# Side-chain replacements in a minibinder against a putative endonuclease

The binder covers a mixed surface on a putative endonuclease from Burkholderiaceae: a helix and loop near the amino terminus, and an adjoining face where another helix lies against several strands. The binder itself has 78 residues in three helices. All structures and effects on binding here are computational predictions, not measurements.

Target sequence: MSCANTILFGAVRKRHADMAWHLYLIECANGSIYTGIAVDVQARYAKHVDGTGARYTRAHKPVRLLATFTMADRSTACRTEYRVKRLPAHEKRALAQGLRALPDTSPDSCACPKAAT

Starting binder sequence: DEMLREVRRGYRELERDRRRLPRGSDDFYFARFFASGAEVYLNQAEAARSDPRTFYNHLNQAANAIETYARLRRRRQQ

The predicted pose of the binder on its target:
Amino acid sequence: MSCANTILFGAVRKRHADMAWHLYLIECANGSIYTGIAVDVQARYAKHVDGTGARYTRAHKPVRLLATFTMADRSTACRTEYRVKRLPAHEKRALAQGLRALPDTSPDSCACPKAAT
Amino acid sequence: DEMLREVRRGYRELERDRRRLPRGSDDFYFARFFASGAEVYLNQAEAARSDPRTFYNHLNQAANAIETYARLRRRRQQ
Repeated sequence: MSCANTILFGAVRKRHADMAWHLYLIECANGSIYTGIAVDVQARYAKHVDGTGARYTRAHKPVRLLATFTMADRSTACRTEYRVKRLPAHEKRALAQGLRALPDTSPDSCACPKAAT
Repeated sequence: DEMLREVRRGYRELERDRRRLPRGSDDFYFARFFASGAEVYLNQAEAARSDPRTFYNHLNQAANAIETYARLRRRRQQ
């Protein structure tokens, strides 16, 4: 089954799985912007709508992928997701349009002692 | 290069399929999401032409979006 995932138009099949993490911004039907992280954004969307029981409401249905950003690793993706989720909607749209940069989440600024919290 | 050309062809086919679907249908929005994803990845690949590793990573993401759409589109028709 997985070996038959050669694309229909004959493009080069990826021999090694791409494990890069991505932060993504999705526009929903109600105009809101969903922030998430995934290795494969398209596959994550497909799992929600392929009839496995996960369904979006009409208002929260994803209607357009606005942008993705490649993250250095999963930890950076998680820290960046947290900060981006807290942004107002107009700032998320500015990110999607390239009008501002992602929040800085360097490990030094995010290396809180686990015992402190 | 040849992979970029093939992925662009697949993207155009996806867009043609989307344009034929009834606006407002679930199938139309389904196609639009994958089309927008392929477009994002193609733009990222073109911006990274000078870095082959990043270029091919983005091309593969675009190809995967197109392939996933085609595969799931057929399953939705069953």

Each step makes replacements in the baseline, the best binder so far. Because they come in groups, their individual roles can only be inferred.

## The first helix and the central face

Methionine 3 to phenylalanine with tyrosine 41 to phenylalanine — predicted call: better. The binder's Met3 touches only the target's Val12, whereas Phe3 also reaches Phe9 and Arg13. Without its hydroxyl, the ring at position 41 keeps the target's Thr68 and trades polar Gln42 for Val41. Both changes plausibly improve nonpolar packing, and both enter the baseline.

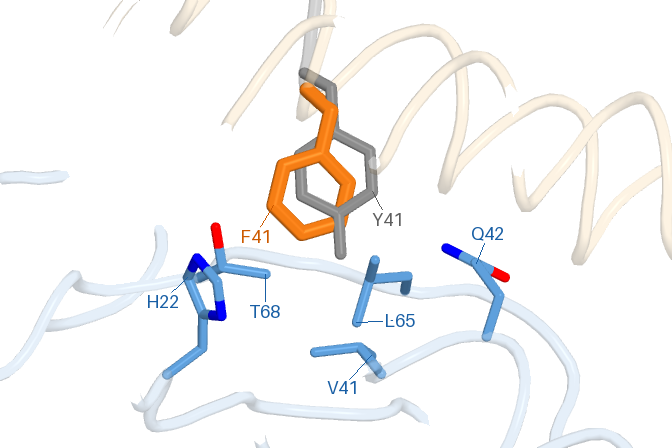
Tyrosine 41 to phenylalanine, with the old side chain gray, the new one orange, and target residues including Val41, Gln42 and Thr68 blue. These views use one predicted model apiece and draw its polar contacts as dashes; the discussion ignores those that don't recur across predictions.

All told, the variant with glutamine 61 to histidine and asparagine 64 to aspartate is predicted to bind more weakly. The binder's Gln61 hydrogen-bonds to the target backbone at Val39 and Val41, while histidine simply rests against His22. The new aspartate forms a salt bridge with the target's Arg13, but puts a negative charge beside Asp40, formerly a hydrogen-bond partner. Repulsion and lost bonds may outweigh the bridge, and the baseline stands.

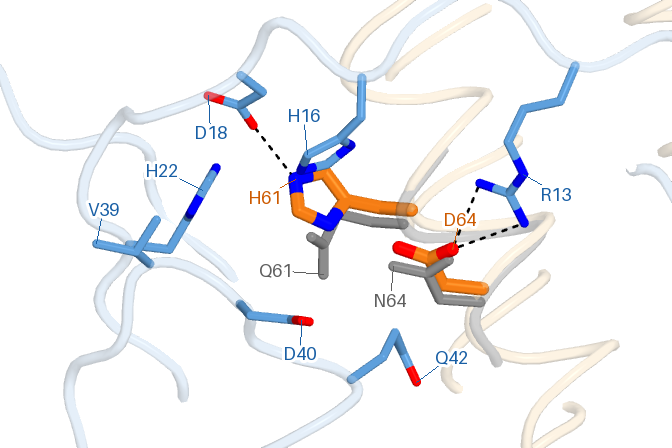
Glutamine 61 to histidine and asparagine 64 to aspartate, near the target's Arg13, His22, Val39 and Asp40.

## The strand edge and its surroundings

If we introduce valine 40 to tyrosine and alanine 63 to asparagine, we expect looser binding. Tyrosine keeps valine's contacts with the target's Leu65 and Ala67 and adds a bond to the Thr68 backbone. However, the binder shifts, and both position 63 and its first helix lose contacts with the target's Phe9. A polar amide may suit that ring less well than alanine's methyl group does. Neither replacement is kept.

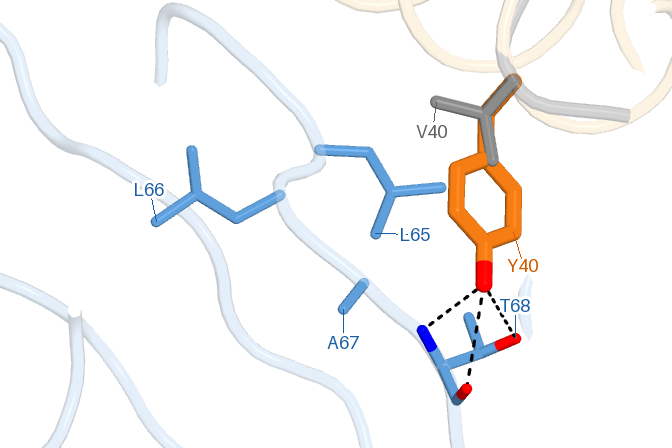
Valine 40 to tyrosine beside the target's Leu65, Ala67 and Thr68, with the old binder laid onto the new pose.

Valine 40 to tyrosine with asparagine 64 to threonine — computed call: worse. This time tyrosine bonds to the target's Thr68 backbone but leaves Leu65. Threonine retains the bond to the target's Arg13 while losing Asp40 and Gln42. Both tyrosine variants move the binder, suggesting that the ring fits awkwardly, although neither tests it alone. The baseline is unchanged.

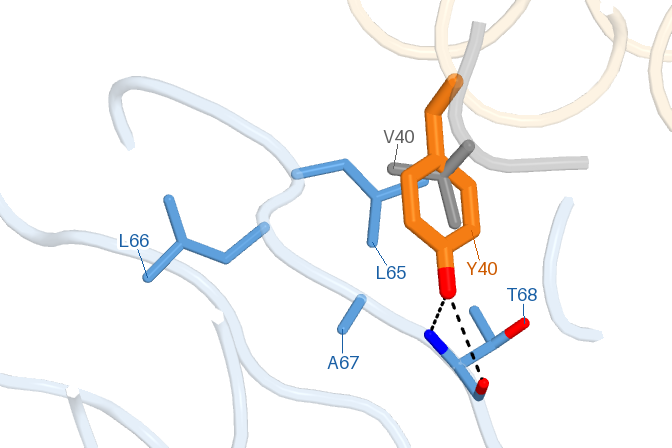
Valine 40 to tyrosine, with the target's Leu65 through Thr68.

The variant combining arginine 9 to aspartate, aspartate 26 to leucine and leucine 72 to phenylalanine is, all told, modelled to bind more weakly. The binder's Arg9 and Leu72 only graze the target, but its Asp26 forms a salt bridge with the target's Lys61, which leucine cannot reproduce. None of the new side chains finds a stable partner, and the binder repositions. The lost bridge is one possible cause, and the set is discarded.

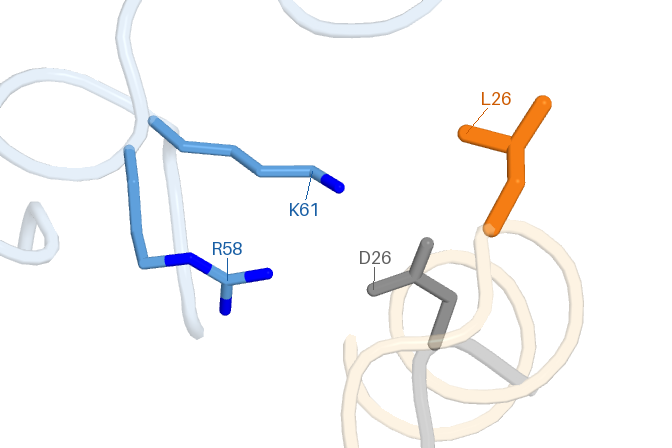
Aspartate 26 to leucine, with the target's Arg58 and Lys61.

If we introduce glutamate 2 to valine and glycine 37 to leucine, the prediction is far looser binding. In the baseline, which is retained, the glutamate lies against the target's Val12 and the glycine brushes Gln42 and Leu65. The variant cannot be placed reliably on the target, so no new contacts are available to explain the decline.

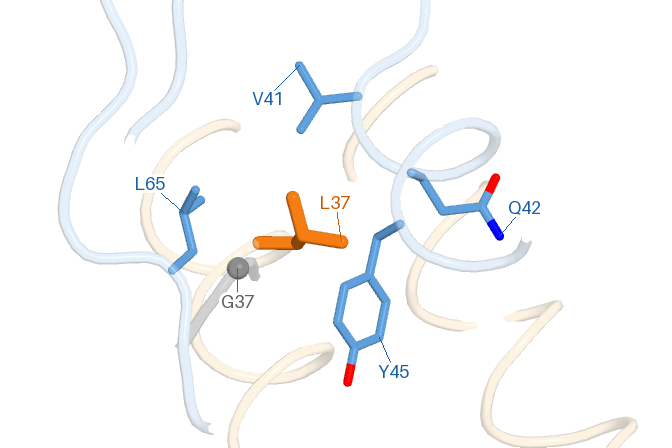
Glycine 37 to leucine, with the target's Val41, Gln42, Tyr45 and Leu65.

Arginine 32 to glutamate, threonine 54 to leucine and leucine 72 to isoleucine — predicted call: better. Glutamate removes a positive charge from beside the target's Arg64 while making little contact itself, which suggests relief of repulsion. Leucine reaches the target's Thr70, where threonine had no lasting partner, and isoleucine only skims Asp50. The binder's Tyr29 also gains a bond to the target's Pro62 backbone. All three replacements are carried forward.

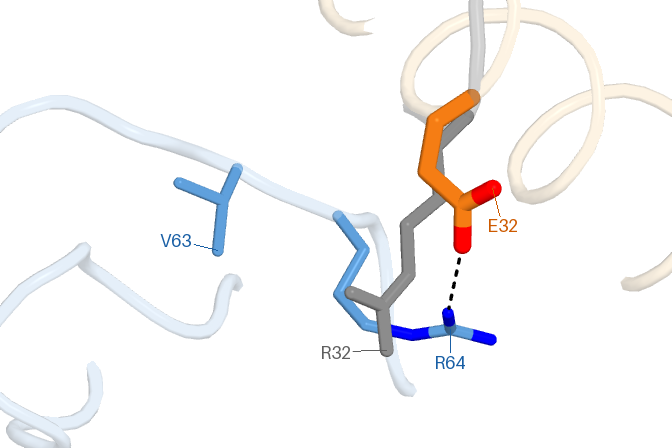
Arginine 32 to glutamate, beside the target's Val63 and Arg64.

Overall, the variant with valine 7 to methionine, phenylalanine 33 to leucine and alanine 63 to glutamate is predicted to bind far more weakly. Binder positions 7 and 63 both give up the target's Phe9, and the smaller side chain at 33 no longer reaches Val49. Glutamate gains a salt bridge with the target's Arg13, apparently too little to repay the lost nonpolar packing. The baseline stays.

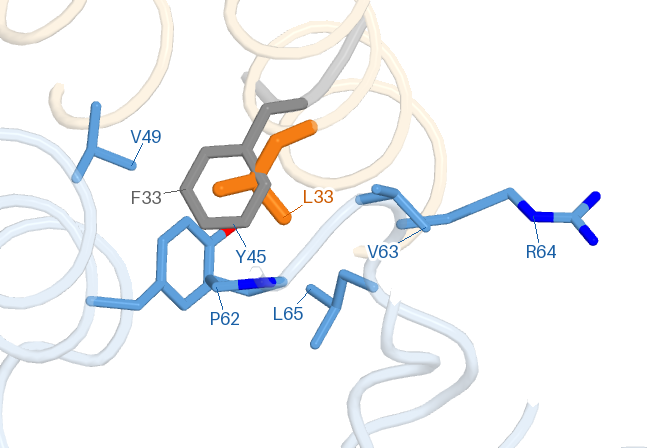
Phenylalanine 33 to leucine, among the target's Tyr45, Val49, Pro62 and Val63.

## The polar patch and its flanks

With glutamate 2 to tyrosine and glutamine 61 to asparagine, we expect looser binding. Tyrosine loses glutamate's contact with the target's Val12. Asparagine, a methylene shorter than glutamine, bonds to the target's His22 instead of the backbone at Val39 and Val41, so reach may matter as much as the amide group. Neither is adopted.

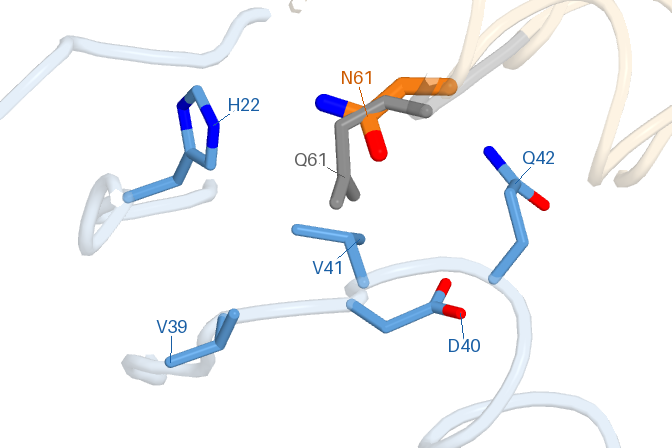
Glutamine 61 to asparagine, with the target's His22, Val39, Asp40 and Val41.

Glutamate 32 to arginine with asparagine 57 to glutamine — modelled call: worse. The reversion restores a like charge beside the target's Arg64. At binder position 57, the longer amide loses the hydrogen bond to the target's His22 and only brushes Asp18 and Thr70. Either effect could account for the result, and the baseline holds.

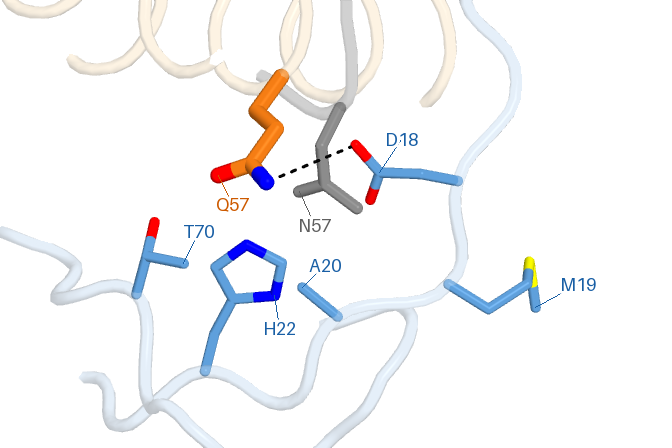
Asparagine 57 to glutamine, near the target's Asp18, His22 and Thr70.

All told, the variant with phenylalanine 30 to asparagine and alanine 65 to arginine is computed to bind far more weakly. Asparagine largely abandons the target's Val49, which the ring had covered. Arginine keeps alanine's contact with the target's Gln42 and adds Tyr45, but the binder's Tyr29, His58 and Gln61 each lose a hydrogen bond. Lost hydrophobic cover and crowding are both plausible, and the pair is dropped.

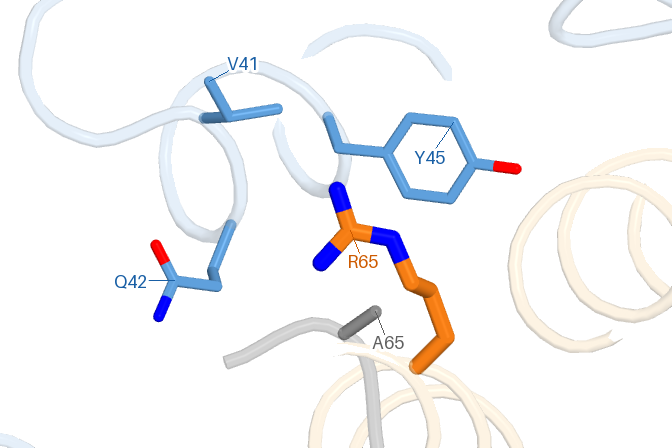
Alanine 65 to arginine, with the target's Val41, Gln42 and Tyr45.

If we introduce asparagine 60 to valine and isoleucine 72 to serine, predicted binding becomes much looser. Valine's side chain cannot keep asparagine's hydrogen bond to the target's Arg13 and meets Ala17 instead, while serine exchanges one marginal contact for another. The binder's first helix also loses packing against the target's Phe9 and Val12, suggesting a disturbance that spreads beyond position 60. The baseline is retained.

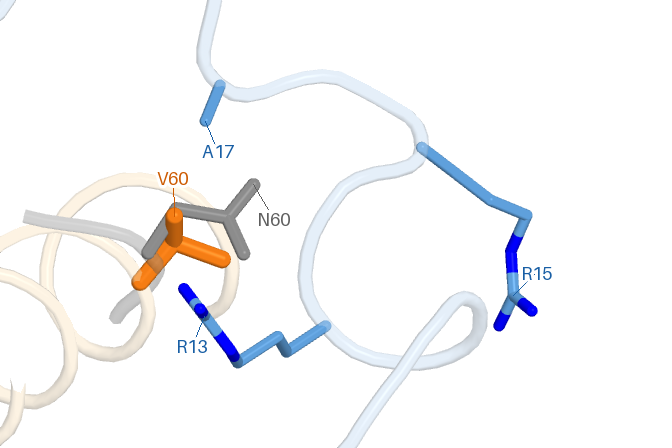
Asparagine 60 to valine, with the target's Arg13, Arg15 and Ala17.

Glutamate 2 to tyrosine with phenylalanine 33 to lysine — predicted call: far worse. The variant has no dependable placement and is set aside. In the baseline, the glutamate touches the target's Val12, and the phenylalanine nestles among Tyr45, Val49, Pro62, Val63 and Arg64. Burying lysine's charge in that largely nonpolar site, next to an arginine, is probably costly.

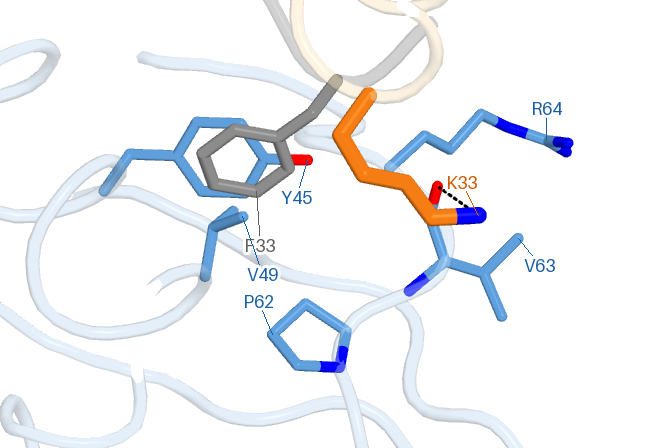
Phenylalanine 33 to lysine, among the target's Tyr45, Val49, Val63 and Arg64.

Taken together, phenylalanine 3 to methionine and asparagine 57 to aspartate give a variant expected to bind far more weakly. Methionine touches the target's Ala11 and Val12 but loses Phe9 and Arg13. Aspartate keeps the bond to the target's His22 and adds one to the Ala20 backbone, though its charge may be unwelcome near Asp18. That charge or the missing ring could be responsible, and neither change is kept.

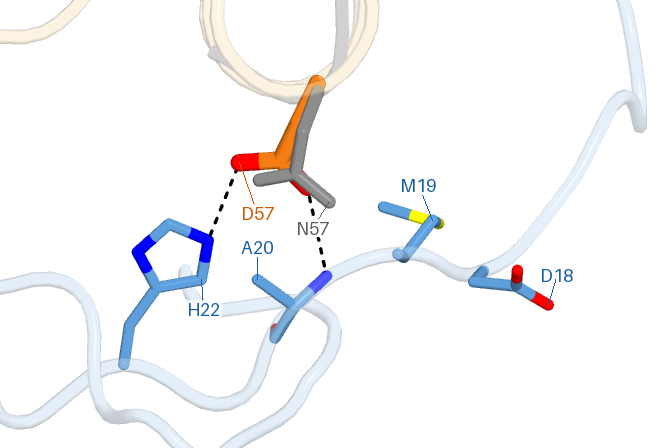
Asparagine 57 to aspartate, with the target's Asp18, Ala20 and His22.

## Between the target's helix and strands

If we introduce phenylalanine 34 to valine and glutamine 44 to asparagine, the modelled result is looser binding. Valine loses the ring's contact with the target's Ala46 and scarcely reaches Gln42. Asparagine still bonds to the target's Thr68, though no longer to its backbone. Reduced packing may contribute, along with hydrogen bonds lost elsewhere. The baseline remains.

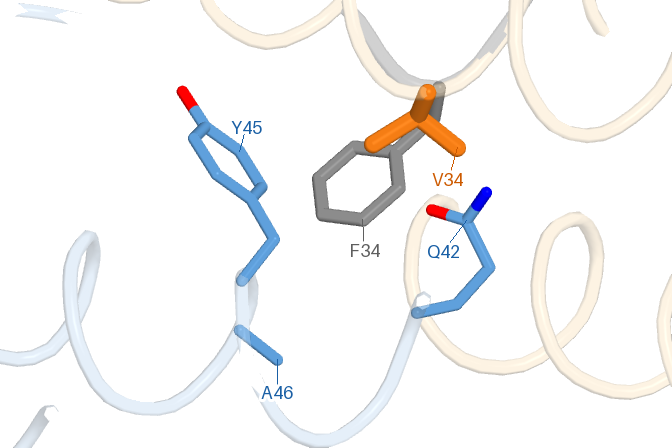
Phenylalanine 34 to valine, beside the target's Gln42, Tyr45 and Ala46.

Glycine 37 to phenylalanine with glutamine 44 to asparagine — computed call: better. Where glycine made almost no contact, the ring lies against the target's Ile26, Val41, Gln42, Tyr45 and Leu65, apparently filling a hydrophobic hollow. Asparagine bonds to the target's Thr68 just as in the preceding step, making the ring the likelier source of the gain, though it is not tested alone. The earlier variant with leucine here fared badly, so shape or its companion replacement may matter. Both new residues join the baseline.

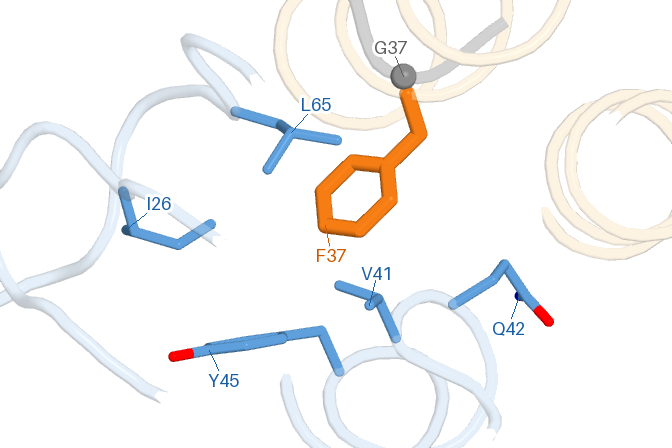
Glycine 37 to phenylalanine, among the target's Ile26, Val41, Gln42, Tyr45 and Leu65.

## Along the binder's second and third helices

All told, the variant with glutamine 61 to tyrosine and asparagine 64 to serine is predicted to bind far more weakly. In this baseline, glutamine bonds to the target backbone at Val41 and Gln42, whereas tyrosine bonds at Val39 and leans on His22 and Asp40. Serine seems too short to maintain asparagine's bond to the target's Arg13. The polar network probably fits less well, and the pair is not adopted.

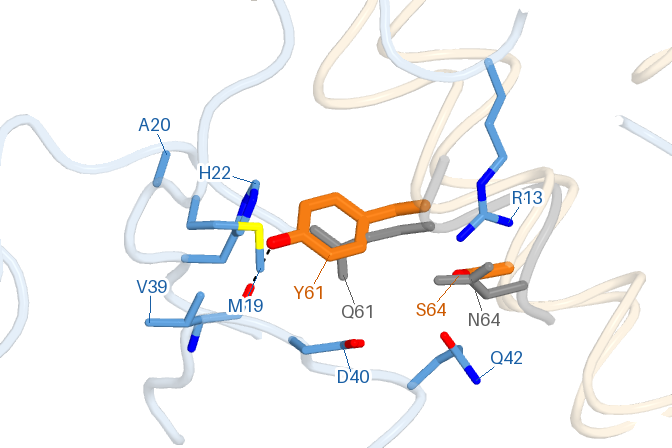
Glutamine 61 to tyrosine and asparagine 64 to serine, with the target's Arg13, His22, Val39 and Gln42.

On introducing tyrosine 29 to glycine, phenylalanine 30 to tyrosine and asparagine 57 to proline, we expect much looser binding. No reliable complex emerges, so any explanation rests on the baseline, which stays. Glycine removes a side chain that engages the target's His48, Lys61 and Pro62, and tyrosine adds a hydroxyl near Val49. Proline cannot supply asparagine's bonds to the target's Asp18 and His22, and may distort the binder's third helix.

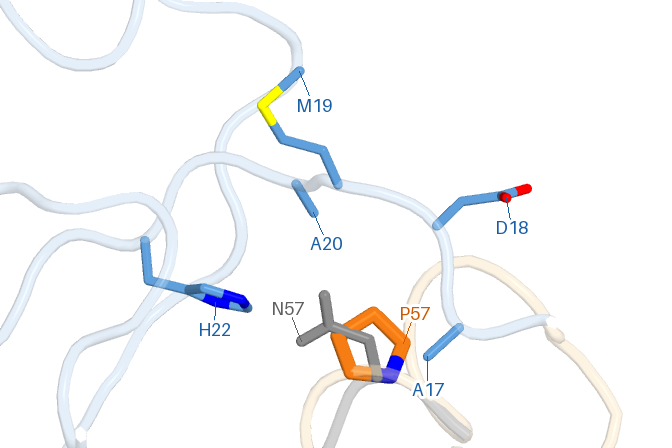
Asparagine 57 to proline near the target's Asp18 and His22, with the variant laid onto the earlier design's pose.

Valine 40 to alanine with glutamate 67 to aspartate — predicted call: far worse. The baseline valine sits against the target's Leu65 and Ala67, while the glutamate bonds to the Phe9 backbone and forms a salt bridge with Arg13. Shorter side chains may fail to span these gaps, but the variant's placement is too uncertain to tell. Neither is carried forward.

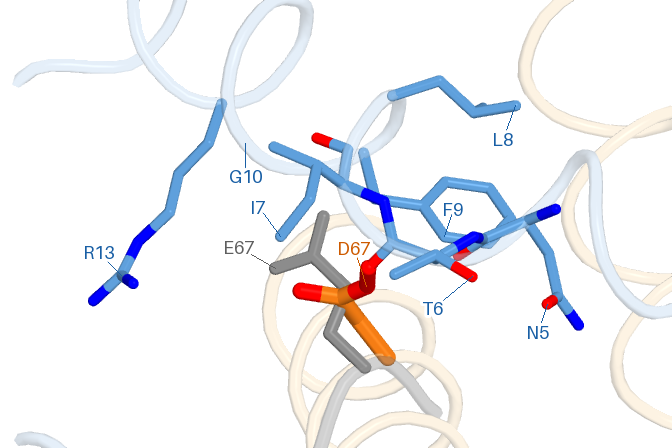
Glutamate 67 to aspartate, with the target's Ile7, Phe9 and Arg13.

## The interface as a whole

The best design comes from the sixteenth step and is predicted to bind far better than the start. Its new residues are Phe3, Glu32, Phe37, Phe41, Asn44, Leu54 and Ile72.

Final binder sequence: DEFLREVRRGYRELERDRRRLPRGSDDFYFAEFFASFAEVFLNNAEAARSDPRLFYNHLNQAANAIETYARIRRRRQQ

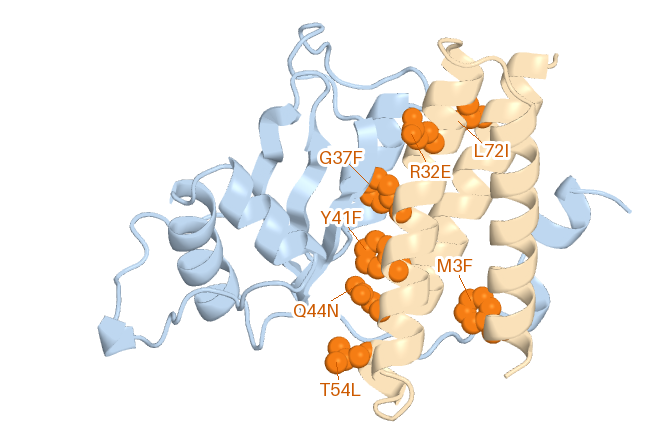
The final complex, with the target pale blue, the binder pale orange, and side chains that differ from the start as orange spheres.

The predictions favor aromatic cover of two target regions. The binder's Phe3, supported by small nonpolar residues at 7 and 63, covers the area around the target's Phe9 and Val12. Binder phenylalanines at 30, 33, 34, 37 and 41 cover the face formed by the target's Val41, Tyr45, Val49 and Leu65. Alongside them, the favored binder has a medium-sized valine at 40, leucine at 54 and a hydrogen-bonding tyrosine at 29.

On the binder's third helix, the predictions favor polar groups of particular lengths: Asn57 for the target's His22, Gln61 for the target backbone around Val41, and Asn60, Asn64 and Glu67 for the target's Arg13. With the caution that the replacements come in groups, they argue against a positive charge facing the target's Arg64, smaller or polar substitutes for the binder's rings, and resizing of those third-helix side chains. A new salt bridge or hydrogen bond is no assurance of better predicted binding when established contacts are lost with it.